# Reshaping a minibinder for a PAS/PAC domain

The target, a PAS/PAC domain from Propionibacteriaceae: MEHAELLSRTVDQAGDAIVVIDREGLVRAWNRKAEELFGHKGADMLGEPLTAMIPERLRAPHDKGFKAAMDSGHLASDGRARRTKALRPDGSTVYVTMTFAVVTDAEGQALGSVAVAREWVRDA

The starting minibinder, 89 residues long: MSHMMKELSKMSKEEQKAFFSIIEKYRKKSGGNPEEFAKYYDEIEEEMKKKGLKKAVAFYRKILDIAGGNYELFYLKLLKLGKKYLASQ

Predicted starting complex, target first:
């Protein structure tokens, strides 16, 4: 009980945005930094696909990459940080540095994925 | 329509009304506090079962599972679904 609460609060209060989606592509975690960075509220995103935050032209590539990752249990990339963009609720774009990992069960089957992100700063 | 609202709509209107009536009952008992509300999770489920609300139980369990122990987010999600439900009447 207290252990589960600590882990839940750890995710929620982590210093970077954390977004978790399950095999079906539905949001399972959307922490405080994800709310600040992407502008979407956790209560709006929980149990929903990521469609609203993905620019329309990037949705098919995202879905293809996500499906491949879920089928294989691993990333095509080595999980290194990548620059990408997302849509805020007002339609504006936020540029982020993101890492991405597949989460697997003990048998190596994909349970979902986790993205960790922070604002991409051009001068940094 | 959102994915969770589509899931909710699989219940009859009568079952949806009963579901939100039970949620509101325990929201009031908890004083609107998510941590206090979480103490009622088992009672809420049992009340739905006693009333034969099978789809409501399944929906309730799905949201609990999706929230993954984050009772504040679970609570806020239920409130937002309730607002959307009331707006659709």
């Amino acid at each position: 009980m207290e252990h589960a609460e600590l882990l839940s609060r750890t995710v929620d209060q982590a210093g970077d945005a954390i977004v978790v989606i399950d095999r079906e592509g539905l949001v399972r975690a959307w922490n405080r930094k994800a709310e600040e960075l992407f502008g979407h509220k956790g209560a709006d995103m929980l149990g929903e696909p990521l469609t609203a935050m993905i620019p329309e032209r990037l949705r098919a590539p995202h879905d293809k990459g996500f499906k491949a990752a879920m089928d294989s249990g691993h990333l095509a990339s080595d999980g290194r940080a990548r620059r990408t963009k997302a849509l805020r609720p007002d339609g504006s774009t936020v540029y982020v540095t993101m890492t991405f990992a597949v989460v697997t069960d003990a048998e190596g089957q994909a349970l979902g994925s986790v993205a960790v992100a922070r604002e991409w700063v051009r001068d940094a | 329509m959102s994915h969770m609202m589509k899931e909710l709509s699989k219940m009859s209107k009568e079952e949806q009304k009963a579901f939100f009536s039970i949620i509101e009952k325990y929201r009031k008992k908890s004083g609107g506090n998510p941590e206090e509300f979480a103490k009622y999770y088992d009672e809420i489920e049992e009340e739905m079962k006693k009333k034969g609300l099978k789809k409501a139980v399944a929906f309730y369990r799905k949201i609990l599972d999706i929230a993954g122990g984050n009772y504040e987010l679970f609570y806020l999600k239920l409130l937002k679904l309730g607002k959307k439900y009331l707006a659709s009447q």

The site spans helices, strands and a loop of the target. Around the target's nonpolar A43 and L46 lie the basic R28 and the acidic D44 and E48. The binder approaches mainly with helices 4 and 5, while its N-terminal residues reach the target's L26, G47 and E48.

Every structure and outcome here is a computed prediction, and none is a measurement. Each trial is compared with the baseline, the best design so far.

## Trial 1: L73R

Q: What happens when leucine 73, in binder helix 5, becomes arginine?

A: Predicted binding stays about the same, and the baseline stands. Leucine rests against the target's G42, A43 and L46. Arginine instead touches target A29 and forms a salt bridge with D12, while binder N70 gains a hydrogen bond to target S8. The new contacts may offset the lost packing.

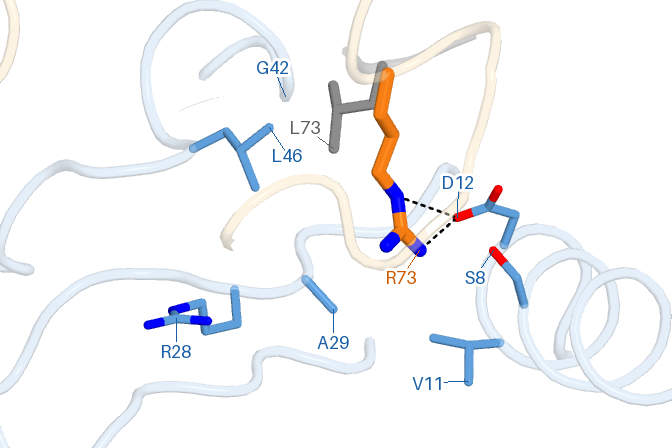
L73R, with the old side chain gray, the new one orange and target residues, including D12, A29 and L46, blue. These views use one predicted model apiece and draw its polar contacts as dashes; only those that persist from model to model count as bonds in the text.

## Trial 2: A56G

Q: Does it matter if alanine 56, in binder helix 4, becomes glycine?

A: The change is predicted to impair binding. Neither residue has a lasting contact with the target, so the interface offers no explanation. Glycine's flexibility may destabilize the helix.

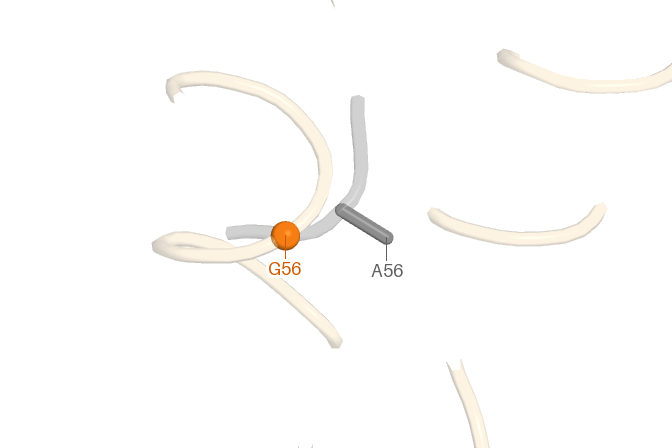
A56G, with no target residue close enough to draw.

## Trial 3: Y71N

Q: How does asparagine compare with tyrosine at position 71 in binder helix 5?

A: Binding is predicted to be essentially unchanged, so tyrosine stays. Its ring only grazes the target's E5 and R9, and asparagine makes no persistent contact. The ring apparently contributes little.

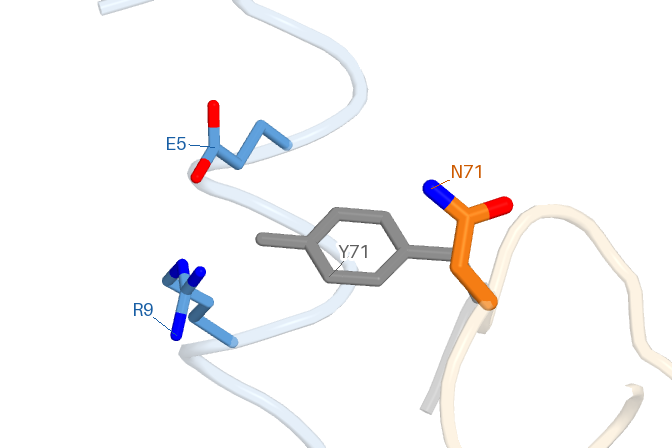
Y71N beside target E5 and R9.

## Trial 4: L73I

Q: What if the binder's L73 becomes its isomer, isoleucine?

A: This is predicted to impair binding. Isoleucine keeps contact with target A43 and L46 but loses G42. Binder L76 now reaches target A43, but binder S2, M4 and D65 lose contacts with target E48, G47 and R28, respectively. Branching nearer the backbone may shift how the binder sits.

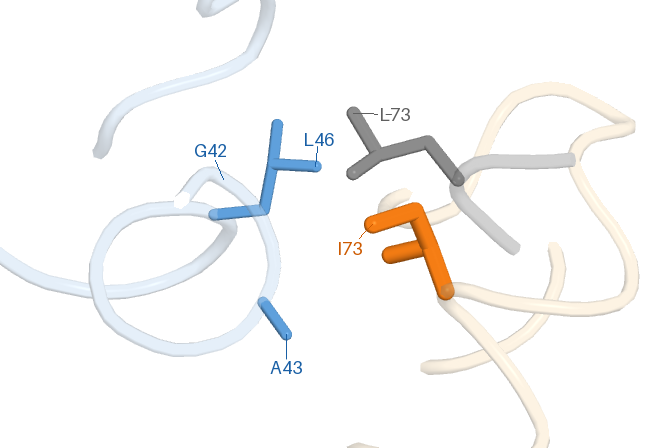
L73I with target G42, A43 and L46.

## Trial 5: I66L and K77E

Q: What follows from pairing I66L in binder helix 4 with K77E in helix 5?

A: Together they are predicted to impair binding severely. In the baseline, I66 nestles against target R28, L46 and G47. Binder K77 hydrogen-bonds to the backbone of target A43 and L46 and forms a salt bridge with E48. The altered binder cannot be placed reliably. Glutamate near an acidic patch is a plausible cause, but this trial cannot separate the changes.

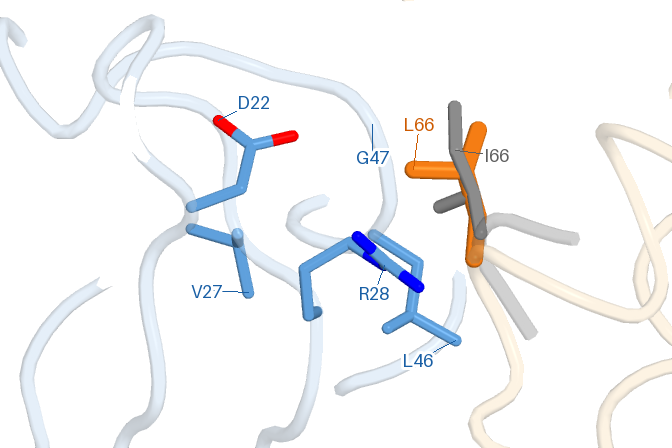
I66L among target residues including R28, L46 and G47.

## Trial 6: I66R

Q: How does the binder fare with arginine at position 66?

A: Predicted binding is greatly impaired. Where isoleucine fits against target R28, L46 and G47, arginine yields no trustworthy bound arrangement. A long, positive side chain probably suits neither the nonpolar L46 nor the like-charged R28.

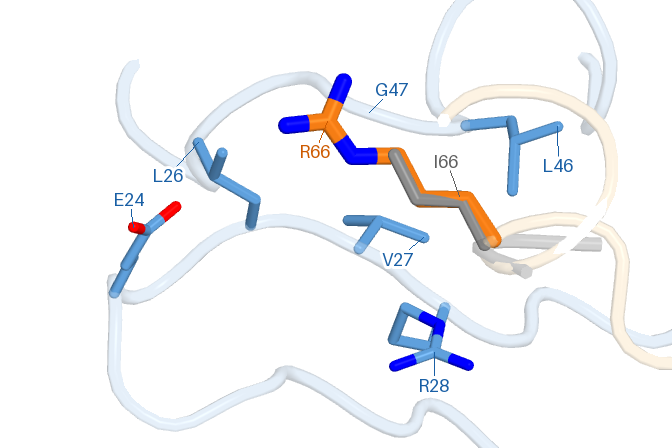
I66R with nearby target residues, including R28, L46 and G47.

## Trial 7: K77I

Q: What if the binder's K77 becomes isoleucine?

A: The change is predicted to impair binding sharply, and the binder's position on the target becomes uncertain. Isoleucine offers hydrocarbon but lacks the amino group that lysine presents to the target's backbone and E48. Nonpolar surface alone seems insufficient here.

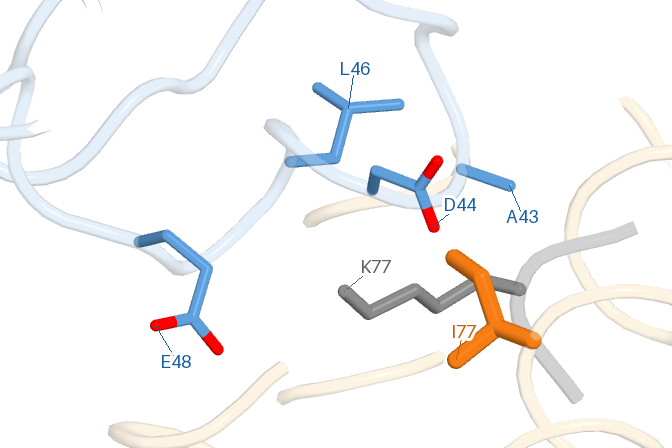
K77I beside target A43, D44, L46 and E48.

## Trial 8: G69H and K77F

Q: What comes of combining G69H, in the binder loop between helices 4 and 5, with K77F?

A: The pair is predicted to impair binding. Phenylalanine only brushes target A43 and L46, giving up lysine's polar bonds. Histidine leans on target A4, whereas glycine lightly touches S8. The binder's N-terminus also rearranges its hydrogen bonds around target D44 and E48, and binder I66 loses target G47. Removing lysine is the likely cost, though neither change is tested alone.

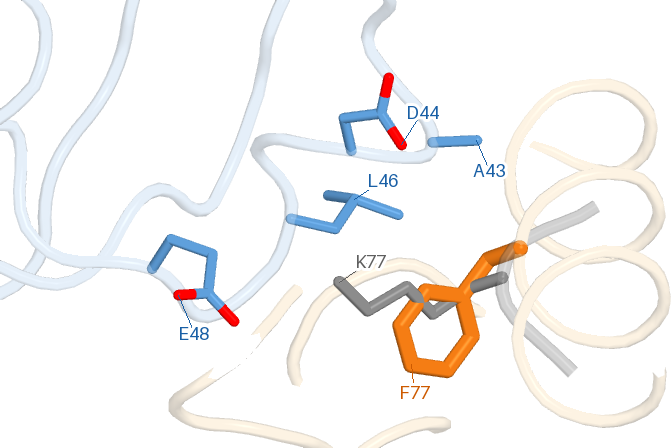
K77F with target A43, D44, L46 and E48.

## Trial 9: A67K

Q: What does lysine do in place of A67 in binder helix 4?

A: It is predicted to impair binding. Both residues make only glancing contact with target L46, so the contacts leave the result unexplained. A long, charged side chain may be hard to accommodate here.

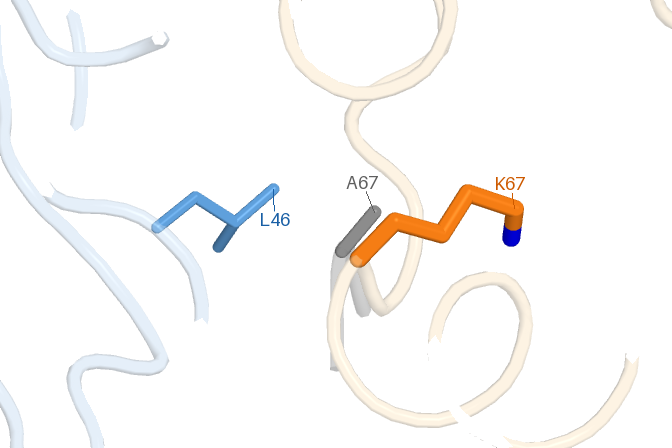
A67K near target L46.

## Trial 10: D65L

Q: Suppose D65, in binder helix 4, becomes leucine?

A: The prediction is impaired binding. Aspartate holds target R28 through a salt bridge and a backbone hydrogen bond, while leucine scarcely reaches it. The loss of charge pairing is the probable reason.

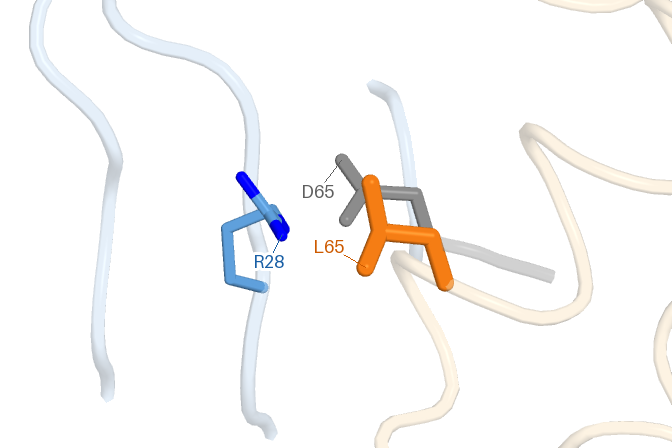
D65L beside target R28.

## Trial 11: Y71R

Q: What happens when the binder's Y71 becomes arginine?

A: Binding is predicted to improve, and Y71R enters the baseline. Tyrosine's faint contact gives way to a salt bridge with target E5, and binder N70 gains a backbone hydrogen bond to target S8. These gains seem to outweigh the nearby positive charge of target R9. Since neutral asparagine makes little difference, charge and reach probably matter more than removing the ring.

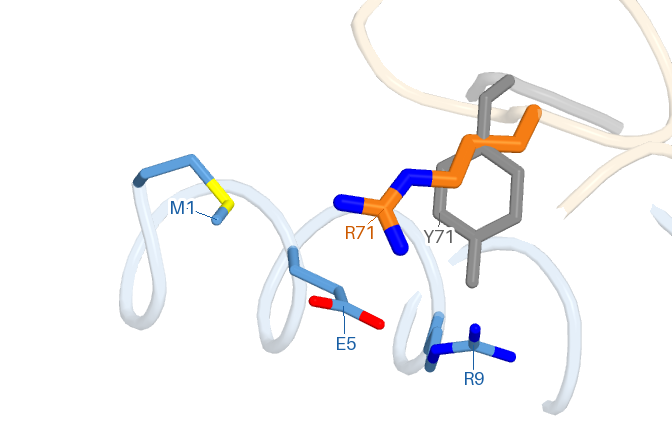
Y71R with target M1, E5 and R9.

## Trial 12: I66V

Q: How does valine compare with isoleucine at binder position 66?

A: Valine is predicted to impair binding. One carbon smaller, it still meets target R28 and L46 but no longer reaches G47. This suggests that isoleucine's extra length fills useful space.

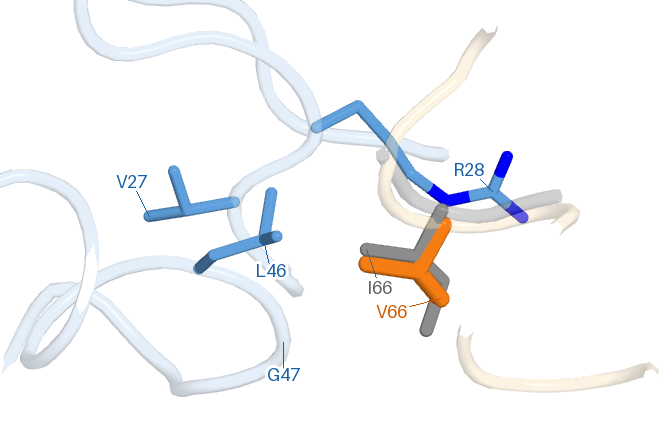
I66V beside target V27, R28, L46 and G47.

## Trial 13: L73Q

Q: What if glutamine replaces the binder's L73?

A: The change is predicted to improve binding and is carried forward with Y71R. Glutamine gives up target A43, stays against G42 and L46, and adds a hydrogen bond to the backbone of W30. Binder N70 loses its bond to target S8, and binder K77 its packing against target L46. Unlike arginine or isoleucine, glutamine adds a polar bond while keeping much of leucine's fit, which may explain its advantage.

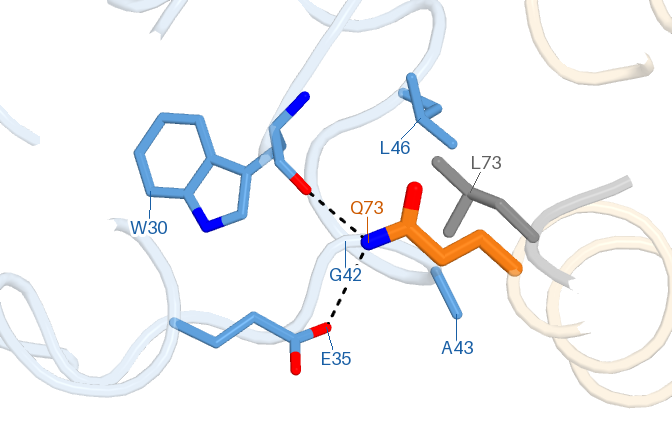
L73Q with target W30, E35, G42, A43 and L46.

## Trial 14: K51L and I63T

Q: What is the effect of K51L in binder helix 3 together with I63T in helix 4?

A: Predicted binding improves, and both changes join the baseline. Neither position has a stable target contact before or after. Binder K77 regains its packing against target L46 but loses that against A43, along with the E48 salt bridge. These shifts do not clearly explain the gain. An adjustment within the binder's fold is possible, and neither change can be credited alone.

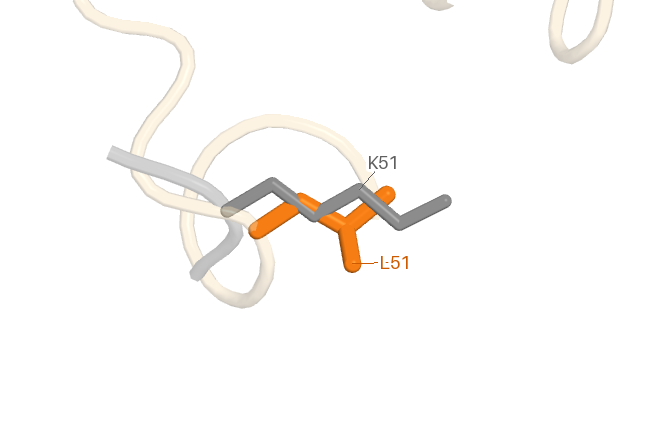
K51L, with no target residue near enough to show.

## Trial 15: K77E

Q: What does K77E do by itself in this baseline?

A: It is predicted to impair binding severely. Lysine still hydrogen-bonds to the backbone of target A43 and L46, whereas glutamate gives no dependable model of the complex. Its carboxylate cannot donate those bonds and is probably repelled by target D44 and E48.

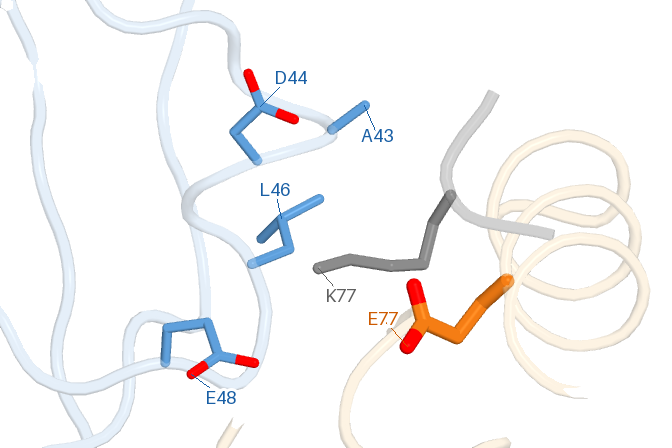
K77E near target A43, D44, L46 and E48.

## Trial 16: K77A

Q: And if the binder's K77 becomes alanine?

A: Predicted binding is heavily impaired. Alanine touches target A43, but lysine's hydrogen bonds and L46 contact disappear, and the binder's N-terminus rearranges its bonds to target E48. Alanine adds neither bulk nor negative charge, so lysine's own interactions appear to be what matters.

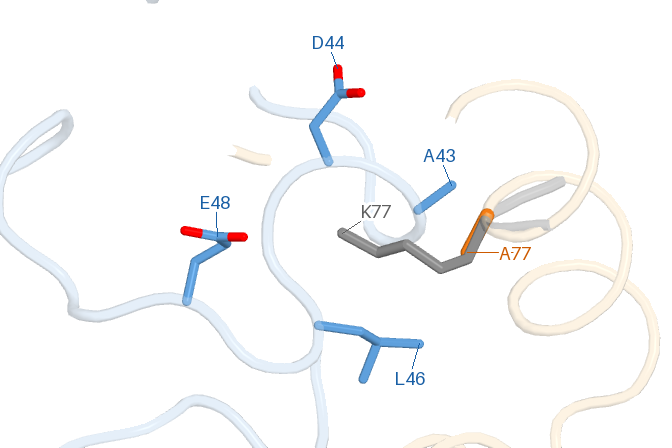
K77A with target A43, D44, L46 and E48.

## Trial 17: A67I

Q: How does isoleucine fare in place of the binder's A67?

A: It is predicted to impair binding greatly. Isoleucine presses against target L46, which alanine only skims, and binder K62 gains a salt bridge with target E24. However, binder I66 loses target L46 and G47, and binder G68 loses its backbone hydrogen bond to target S8. Taken with A67K, this suggests there is little room here: a new contact can cost a neighbor its fit.

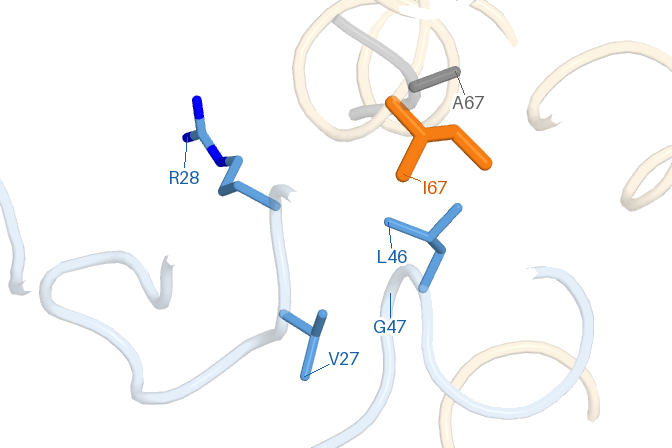
A67I beside target V27, R28, L46 and G47.

## Trial 18: H3V

Q: What follows when H3, in binder helix 1, becomes valine?

A: Predicted binding holds about level, and the baseline keeps histidine. Both residues lie against target L26 and hydrogen-bond through their backbone to target E48. Neither interaction seems to need the histidine ring.

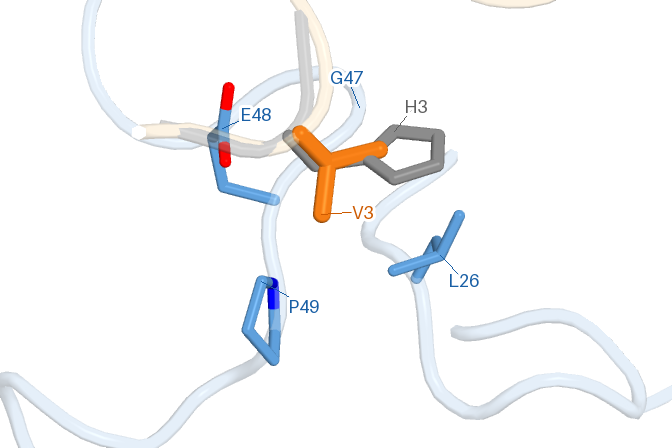
H3V with target L26, G47, E48 and P49.

## Trial 19: I66V and Q73F

Q: What happens when the binder takes I66V and Q73F together?

A: The combination is predicted to impair binding sharply. Valine again loses target G47. Phenylalanine contacts target W30, G42 and L46 but cannot make glutamine's hydrogen bond. Binder G68 and N70 also lose their bonds to target S8 and D12. I66V alone costs less on an earlier baseline, so Q73F may add to the loss, though its share is not isolated.

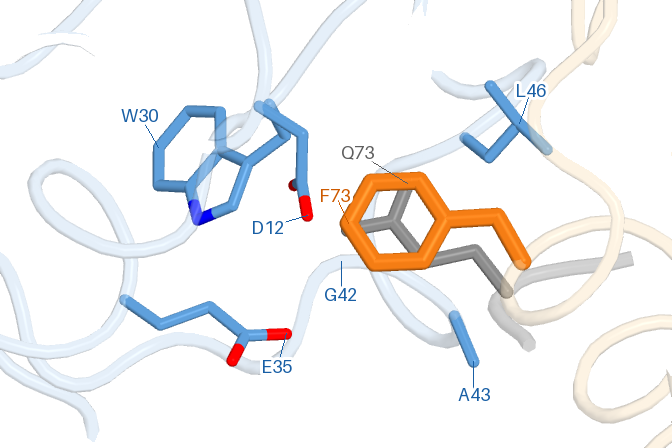
Q73F among target residues including W30, G42 and L46.

## The resulting design

The best design overall: MSHMMKELSKMSKEEQKAFFSIIEKYRKKSGGNPEEFAKYYDEIEEEMKKLGLKKAVAFYRKTLDIAGGNREQFYLKLLKLGKKYLASQ

It carries K51L, I63T, Y71R and L73Q, which together are predicted to improve binding greatly over the start. Its interface is modelled with confidence.

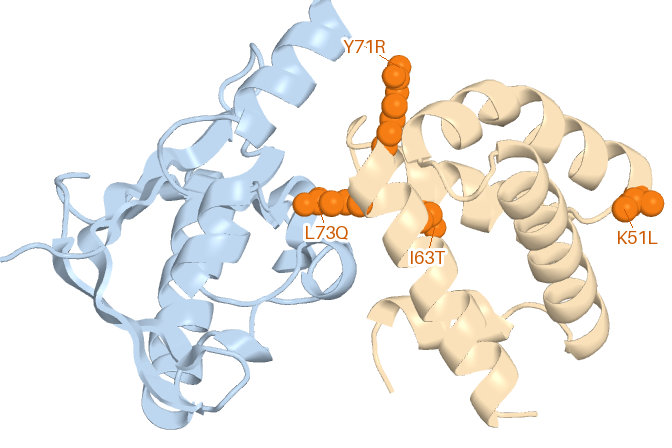
The final complex, with the target pale blue, the binder pale orange and side chains that differ from the start as orange spheres.

## What this target wants from a binder

The predictions favor a close fit around the target's L46, anchored by binder positions 66 and 77. Isoleucine at 66 spans target R28, L46 and G47. Lysine at 77 donates hydrogen bonds to the backbone of target A43 and L46, which persist in the best design even though its E48 salt bridge does not.

Around that center, they favor matched polar partners: aspartate at binder position 65 for target R28, arginine at 71 for target E5, and glutamine at 73 for the backbone of target W30. Binder K80 pairs with target D44, and the binder loop from G68 to N70 bonds to target S8 and D12, though no trial isolates these contacts. Binder position 3 accepts histidine or valine, and away from the interface L51 and T63 are favored as a pair.

On the binder, the predictions argue against replacing K77, shortening or charging I66, enlarging A67, making D65 nonpolar, or putting isoleucine at 73 or glycine at 56. Above all, they discourage trading a well-placed polar bond for nonpolar bulk.